# Reading an antibody interface with a helix-turn-helix protein

The target is a helix-turn-helix domain-containing protein from Flavobacteriales, possibly just one domain of it. The site spans helices and loops, mixing lysines with hydrophobic and acidic residues.

Target sequence: MPKKIQIVINEDLDFLEKLLAKTSGSLKKDRVKTLILIKKGKYVYYSDIAKKLGRTEKTVRVWVQDYLKKGISEMLCVRSGGNNTNTI

Starting antibody Fv: VH: QVQLLQSGAELVRPGASVTLSCKASGYTFADYRMHWVKQTPVRGLDWIGAFILLRNERASNQKVKGRAILTADKSSSTAYMELRSLTSEDSAVYYCTRTSMYILILVWGTGTTVTVSS VL: DVLMTQTPLSLPVSLGGQASISCRSSQSLVNFDGENDLEWYLQKPGQSPKLLIYKGSNRYSGVPDRFSGSGSGTDFTLKISRVETEDLGVYYCFQDKTDQLTFGGGTKLEIK

Predicted structure:
Amino acid sequence: MPKKIQIVINEDLDFLEKLLAKTSGSLKKDRVKTLILIKKGKYVYYSDIAKKLGRTEKTVRVWVQDYLKKGISEMLCVRSGGNNTNTI
Amino acid sequence: QVQLLQSGAELVRPGASVTLSCKASGYTFADYRMHWVKQTPVRGLDWIGAFILLRNERASNQKVKGRAILTADKSSSTAYMELRSLTSEDSAVYYCTRTSMYILILVWGTGTTVTVSS
Amino acid sequence: DVLMTQTPLSLPVSLGGQASISCRSSQSLVNFDGENDLEWYLQKPGQSPKLLIYKGSNRYSGVPDRFSGSGSGTDFTLKISRVETEDLGVYYCFQDKTDQLTFGGGTKLEIK
């Protein structure tokens, strides 16, 4: 079953877009883009976001879990994209 | 088939309150935000706000903040909008609308006409 | 808030003719993926609004190819070739770039 987006992003859209503009690196940018796409509320499934970004659904779900556990500042300081703690 | 069936026309007096309903069918109600849009001949379409069922949260048009109260009942798949302290400027057709396929307001309800007159 | 300005407010056209409707936004509607957060809707008399164009230029399913959207950033155009009686109604542009969603003022297409 495709995984539904069951979370709400706390930060304002304006804040996230400004954060994206000052974030460097495609991986960190895609993490911020994920939050923006969820915030806008156009997507129901993580797989749709993953397709939009050219990433796997598991990768997107891991990024969201990092956001939920660590908050946005800590999420961007961690290189979780290269270290996947979930089974692939 | 996604359908949004709205309650019938309302005739109300200034200062009163009215609650409009939007019954959803053909999809998992809790998965999608419900938006509300006001329509008058003079101003056309105006976004009122949205109810975010995942956390029972509201987004609102800042110009109408506090005038519309958005709620939902998941067990009946029905969204509600309560308009309080009505004036003649609240006379309008009100639509509920739902996101689909990357389009924020794709599926539109049938509309409810509210007439505020003394 | 993003101000959406449509012109003209009323647009008379002959059957089989062409119509062109302008929508200008007070700020760029280009999002981070280079796409425009701009839609066009038609409300026919007595009906709810219906989507015609999304992301500035993409026709929604079932929309005839005589409808075309163009433009980017702040200036957008909806063109209708070979206007038919079924095209009668009010056309609205709409932006969802920001979290304060706004419509244009509408353009009434009149067949004359």

H: and L: mark the antibody's heavy and light chains, each numbered sequentially, and unprefixed residues belong to the target. All structures and binding changes here are computed, not measured in a laboratory. Each mutant is built on and compared with the reference, the best design so far.

## Mutant 1

How would H:Y32F/H:L54M/L:K55N/L:D96Q change the interaction with the target?

Result: It is predicted to weaken it greatly.

In the reference, H:Y32 rests on V44, H:L54 rests on Q6, and L:D96 forms a salt bridge with K42. The mutant cannot be placed reliably on the target. Losing that bridge may outweigh relieving the repulsion between L:K55 and K52, but the replacements cannot be judged separately.

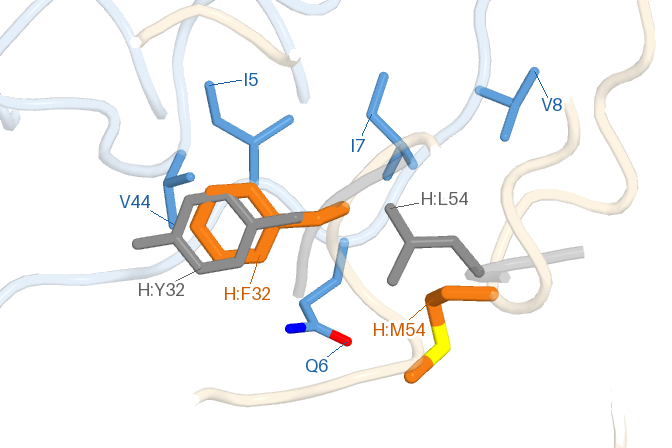
H:L54M and H:Y32F near Q6 and V44, overlaid on the reference pose, with old side chains gray, new ones orange and target residues blue. Each close-up shows one of several predicted models, with close polar atoms joined by dashes; the description keeps to bonds found in a majority of the models.

## Mutant 2

What does H:L54V/H:Y102G/H:L104V/L:D96K do to affinity for the target?

Result: It lowers predicted affinity.

L:D96K turns attraction to K42 into repulsion, a plausible cause. H:Y102G also trades packing on Y43 and D48, and a hydrogen bond to D48, for backbone hydrogen bonds with G41 and K42. H:V54 still meets Q6, while H:V104 loses the leucine's faint contact.

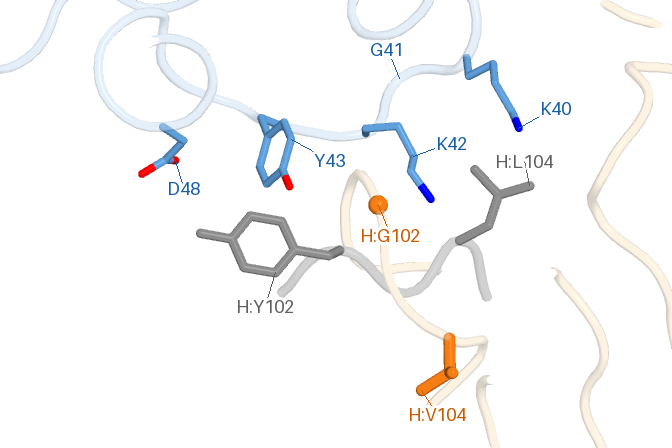
H:Y102G and H:L104V beside K40 to Y43 and D48.

## Mutant 3

Tighter or looser binding after H:Y32R/H:L54Y/H:Y102M/L:F32Y?

Result: Much looser, the prediction says.

L:F32 normally nestles among L20, K33, I36 and L37, a largely nonpolar patch where a hydroxyl could be costly to bury. The heavy-chain replacements also alter residues touching V44, Q6 and Y43. With no dependable pose, the cause stays open.

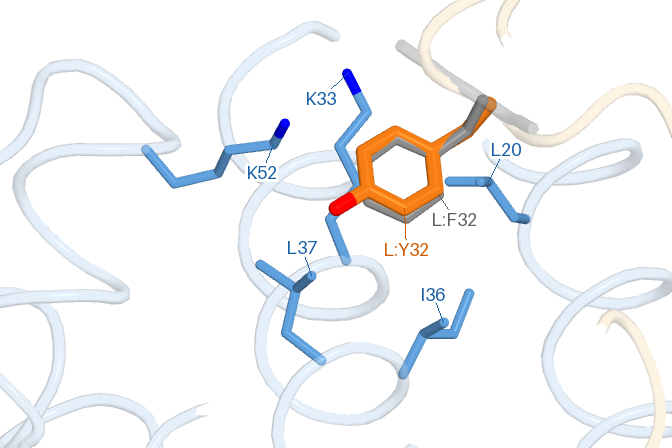
L:F32Y among L20, K33, I36 and L37.

## Mutant 4

Would you expect H:R55H/L:F32H to improve, impair or maintain binding?

Result: It likely impairs it severely.

H:R55 lies against V8, and L:F32 covers the nonpolar patch. Histidine is shorter than arginine and more polar than phenylalanine, so either replacement could explain why no convincing complex emerges.

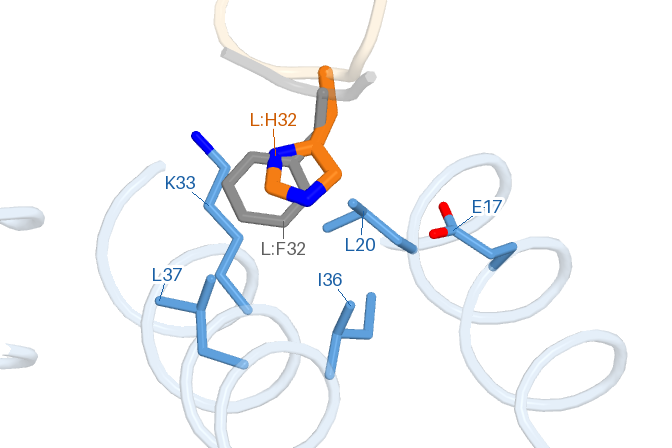
L:F32H with E17, L20, K33, I36 and L37.

## Mutant 5

Does the L:F32N variant bind the target less well than the reference?

Result: Yes, far less well in the model.

This replacement alone leaves the pose uncertain. A small, polar amide probably cannot cover L20, I36, L37 and the hydrocarbon stem of K33 as the phenyl ring does. The tyrosine and histidine mutants fit the same preference for a nonpolar side chain.

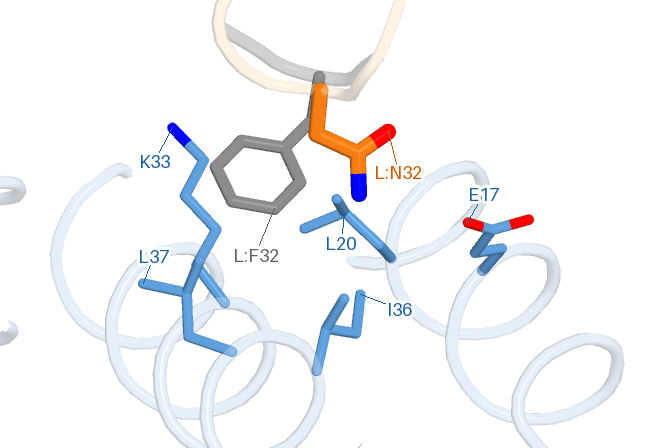
L:F32N overlaid on the reference pose near L20, I36 and L37.

## Mutant 6

How would H:T28N/H:T99V change the interaction?

Result: It is expected to weaken it.

H:T28 only grazes K4, whereas H:T99 sits against K42. Valine keeps threonine's shape but lacks its hydroxyl, which might matter beside a lysine. The mutant's placement is too uncertain to check this.

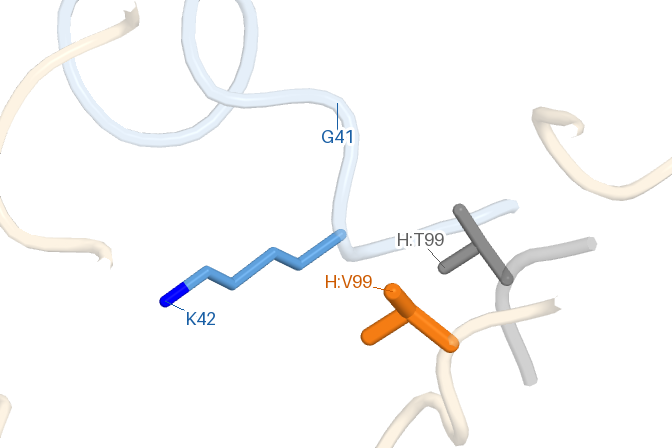
H:T99V next to G41 and K42.

## Mutant 7

What does H:R33T/H:R55E/L:D37E/L:T98P do to affinity?

Result: Predicted affinity drops sharply.

In the reference, H:R33 hydrogen-bonds to the K39 backbone, H:R55 touches V8, L:D37 pairs with K40 and K42, and L:T98 brushes L13. Removing the arginines, lengthening the acid or stiffening CDR-L3 with proline could each contribute, and no reliable pose remains to distinguish them.

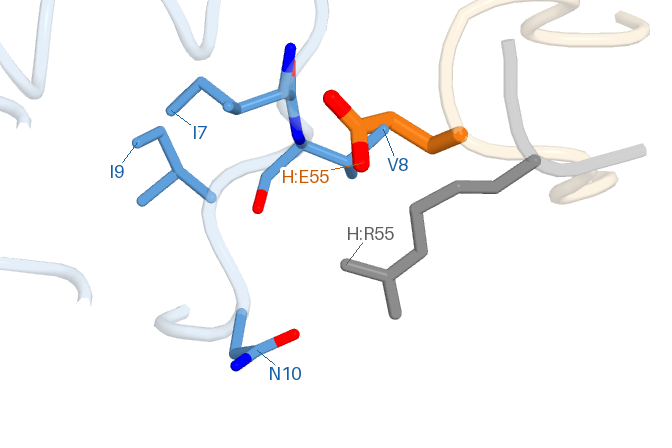
H:R55E overlaid on the reference pose beside I7 to N10.

## Mutant 8

Tighter or looser binding after L:K97A/L:T98D?

Result: Far looser, as computed.

Alanine cannot make the salt bridge from L:K97 to E17, and L:T98D adds an acid near L13, on a helix already carrying D14 and E17. The model finds no settled pose, perhaps because CDR-L3 becomes too negative for this stretch.

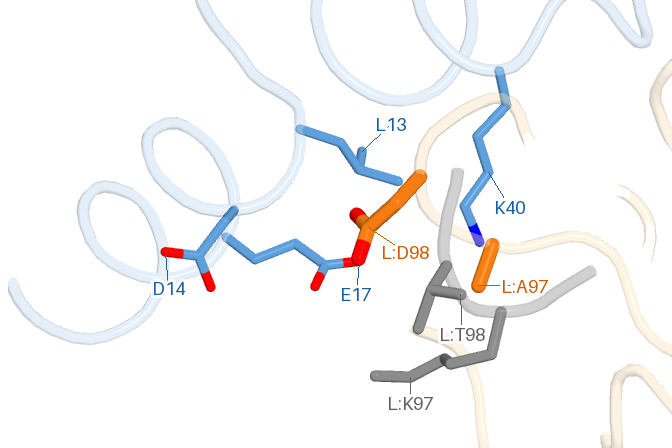
L:K97A and L:T98D overlaid on the reference pose near L13, D14 and E17.

## Mutant 9

Would you expect H:E57D to improve, impair or maintain binding?

Result: It likely improves it, and this mutant becomes the reference.

The shorter acid lies against V8 just as glutamate does. The gain appears nearby in CDR-H2, where H:R55 now hydrogen-bonds to the backbones of I5 and Y43. Aspartate may help position the arginine, so a replacement can matter through its neighbour.

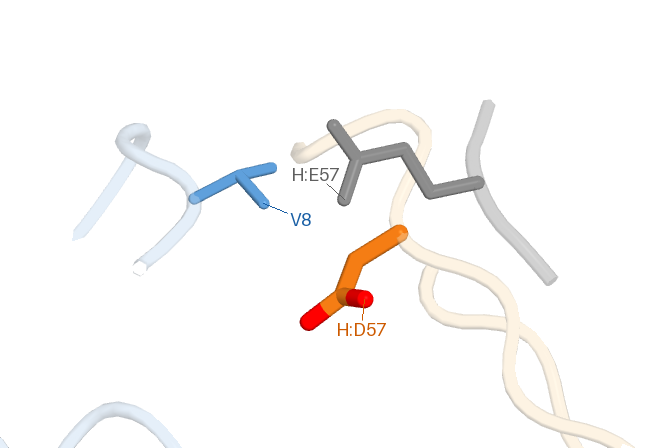
H:E57D beside V8, with the earlier binder overlaid on the mutant's pose.

## Mutant 10

Does H:D31Q/H:I52S/H:L54E/L:N31W bind less well than the reference?

Result: Yes, it is predicted to bind much less well.

H:D31Q gives up a salt bridge with K4. H:I52S and H:L54E put polar groups where nonpolar ones meet G41, K4 and Q6, and L:N31W adds a bulky ring near K40. Any of these might account for the lack of a credible pose.

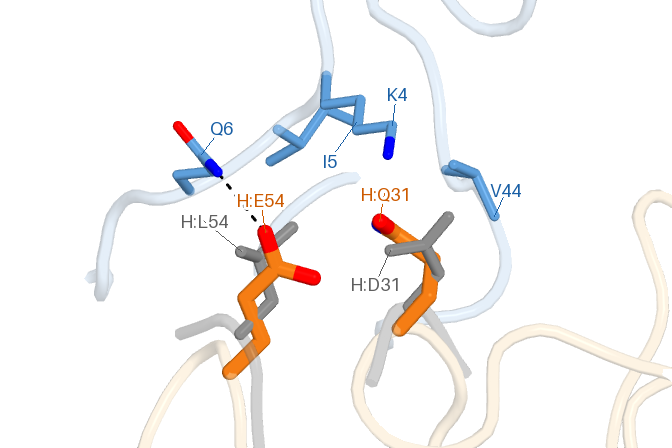
H:D31Q and H:L54E near K4, Q6 and V44.

## Mutant 11

How would H:R55D change the interaction?

Result: It would weaken it greatly, according to the model.

In this reference, H:R55 lies along I5 and Q6 and hydrogen-bonds to the backbones of I5, I38 and Y43. Aspartate is short and cannot donate hydrogen bonds to carbonyls, which probably explains why this replacement alone unsettles the pose.

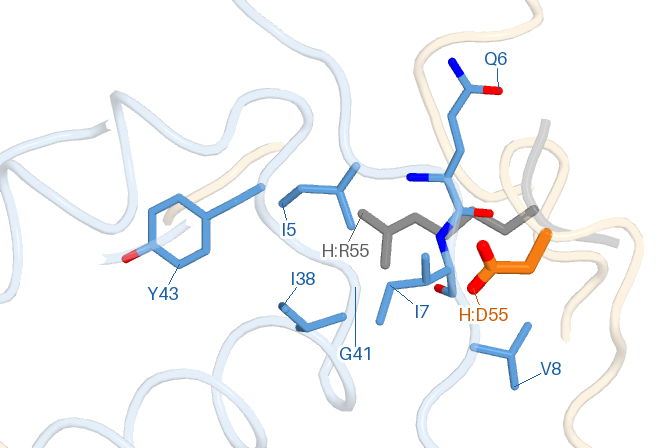
H:R55D overlaid on the reference pose near I5, I38 and Y43.

## Mutant 12

What does L:V30L/L:N31M do to affinity?

Result: It raises predicted affinity, and both replacements join the reference.

L:N31 only skims K40, but methionine packs against it, plausibly along the lysine's hydrocarbon stem. L:D96 also gains a backbone hydrogen bond to K40. Neither L:V30 nor L:L30 touches the target consistently, though an indirect contribution remains possible.

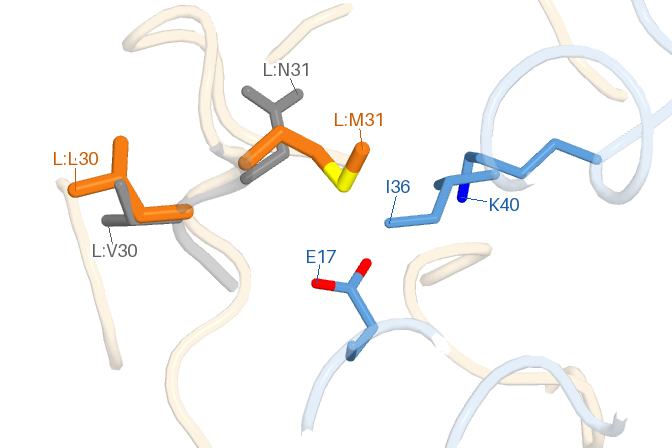
L:V30L and L:N31M with E17, I36 and K40.

## Mutant 13

Tighter or looser binding after H:R33Y/H:R55Y?

Result: Much looser, by prediction.

Both arginines grip target backbone: H:R33 at K39 and K40, and H:R55 at I5, I38 and Y43. Tyrosine's lone hydroxyl probably cannot reproduce such networks, and the mutant has no trustworthy pose.

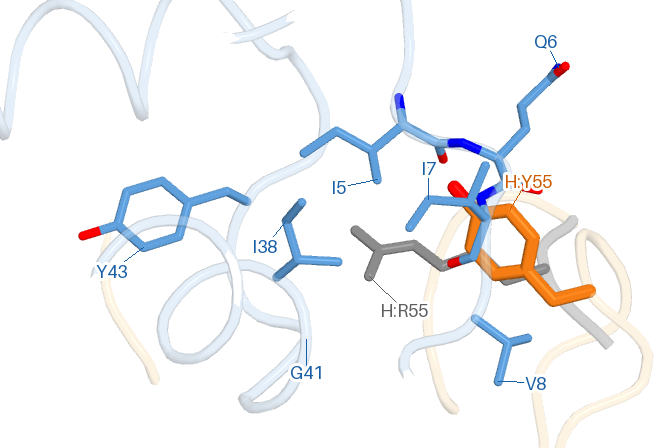
H:R55Y overlaid on the reference pose near I5, I38 and Y43.

## Mutant 14

Would you expect L:K97L to improve, impair or maintain binding?

Result: It likely impairs it badly.

In this reference, L:K97 makes only glancing contact with L13, E17 and K40, so its contacts do not explain why the pose becomes unreliable. Its charge may still matter near E17, consistent with the loss seen for L:K97A/L:T98D.

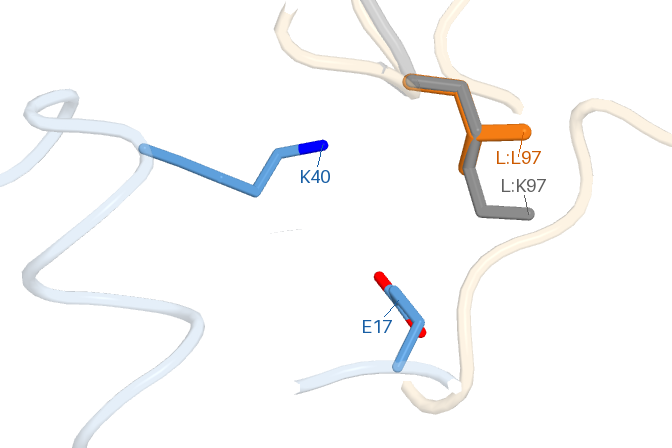
L:K97L near E17 and K40.

## Mutant 15

Does H:R55F/H:I103T bind less well than the reference?

Result: Yes, modelled binding is far weaker.

Phenylalanine has no side-chain donors for the backbone bonds of H:R55, while H:I103 is only marginally in contact with K42. The complex is again poorly defined. Losing the arginine is the likelier cause, although the pair does not isolate it.

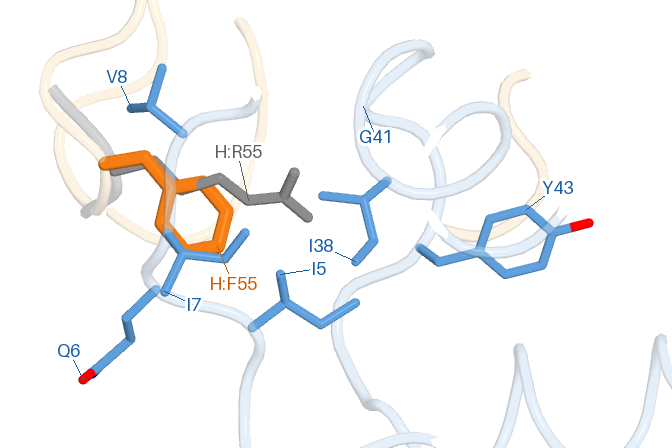
H:R55F overlaid on the reference pose near I5, I38 and Y43.

## Mutant 16

How would H:L54G/H:Y102D/H:L104A/L:E35D change the interaction?

Result: It is predicted to strengthen it, so this mutant becomes the reference.

H:Y102 by now only brushes K42, whereas H:D102 packs against Y43 and hydrogen-bonds to it. The other side chains also shrink, loosening contacts from H:L54 to K4 and Q6, H:L104 to K42, and L:E35 to K52.

Elsewhere, L:D37 regains a salt bridge with K42 and L:D99 meets D12, while H:R33 loses its bond to K40 and the like-charge neighbour of L:K55 switches from K42 to K52. Smaller side chains may let the loops settle better, but no single replacement can take the credit.

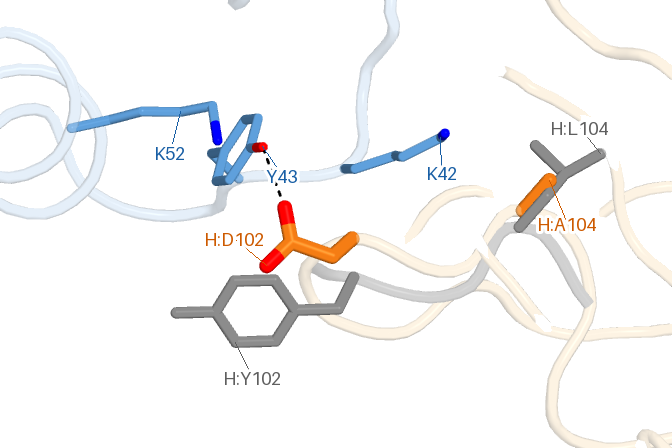
H:Y102D and H:L104A with K42, Y43 and K52.

## Mutant 17

What does H:N56L/H:D57N/H:S100K/L:D37G do to affinity?

Result: It lowers predicted affinity substantially.

L:D37G removes the salt bridges to K40 and K42, and H:S100K puts a positive charge near K42. H:N57 stays on V8, H:L56 loses a faint contact there, and L:K97 no longer pairs with E17. New backbone hydrogen bonds, from H:R33 to K40 and H:M101 to K42, apparently cannot offset the lost charge pairing.

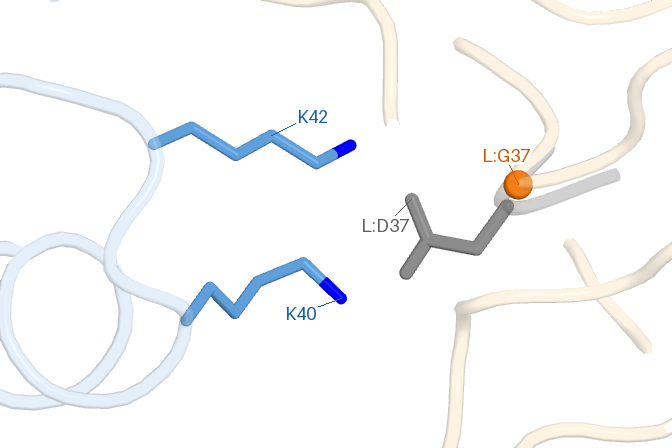
L:D37G beside K40 and K42.

## What this target wants

The best design is mutant 16, carrying H:L54G/H:E57D/H:Y102D/H:L104A/L:V30L/L:N31M/L:E35D. It has a confidently modelled interface and is predicted to bind far better than the start.

Final Fv: VH: QVQLLQSGAELVRPGASVTLSCKASGYTFADYRMHWVKQTPVRGLDWIGAFILGRNDRASNQKVKGRAILTADKSSSTAYMELRSLTSEDSAVYYCTRTSMDIAILVWGTGTTVTVSS VL: DVLMTQTPLSLPVSLGGQASISCRSSQSLLMFDGDNDLEWYLQKPGQSPKLLIYKGSNRYSGVPDRFSGSGSGTDFTLKISRVETEDLGVYYCFQDKTDQLTFGGGTKLEIK

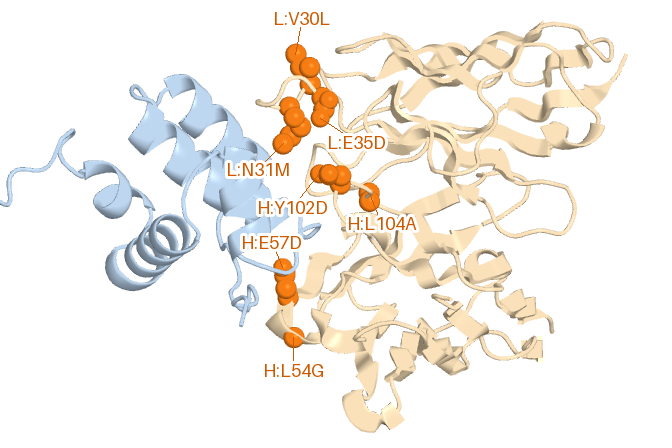
The whole final complex, with the target pale blue, the binder pale orange and side chains that differ from the start as orange spheres.

The predictions favor phenylalanine at L:32 against L20, K33, I36 and L37, and arginine at H:55 reaching the backbones of I5, I38 and Y43, supported by aspartate at H:57. They also favor lysine at L:97 near E17. Each of these preferences rests on a single-replacement mutant.

Grouped replacements suggest keeping acids opposite the target's lysines: L:D37 at K40 and K42, L:D96 at K42, and H:D31 at K4. The unvaried L:D33 pairs similarly with K52. The favored design also places H:R33 at the K39 backbone, L:M31 along K40 and H:D102 against Y43, with small residues at H:54 and H:104.

The predictions argue against making the L:F32 contact polar, exchanging the backbone-binding arginines for acids or rings, stripping the charge from L:K97, and removing or reversing the negative charge facing K40 and K42.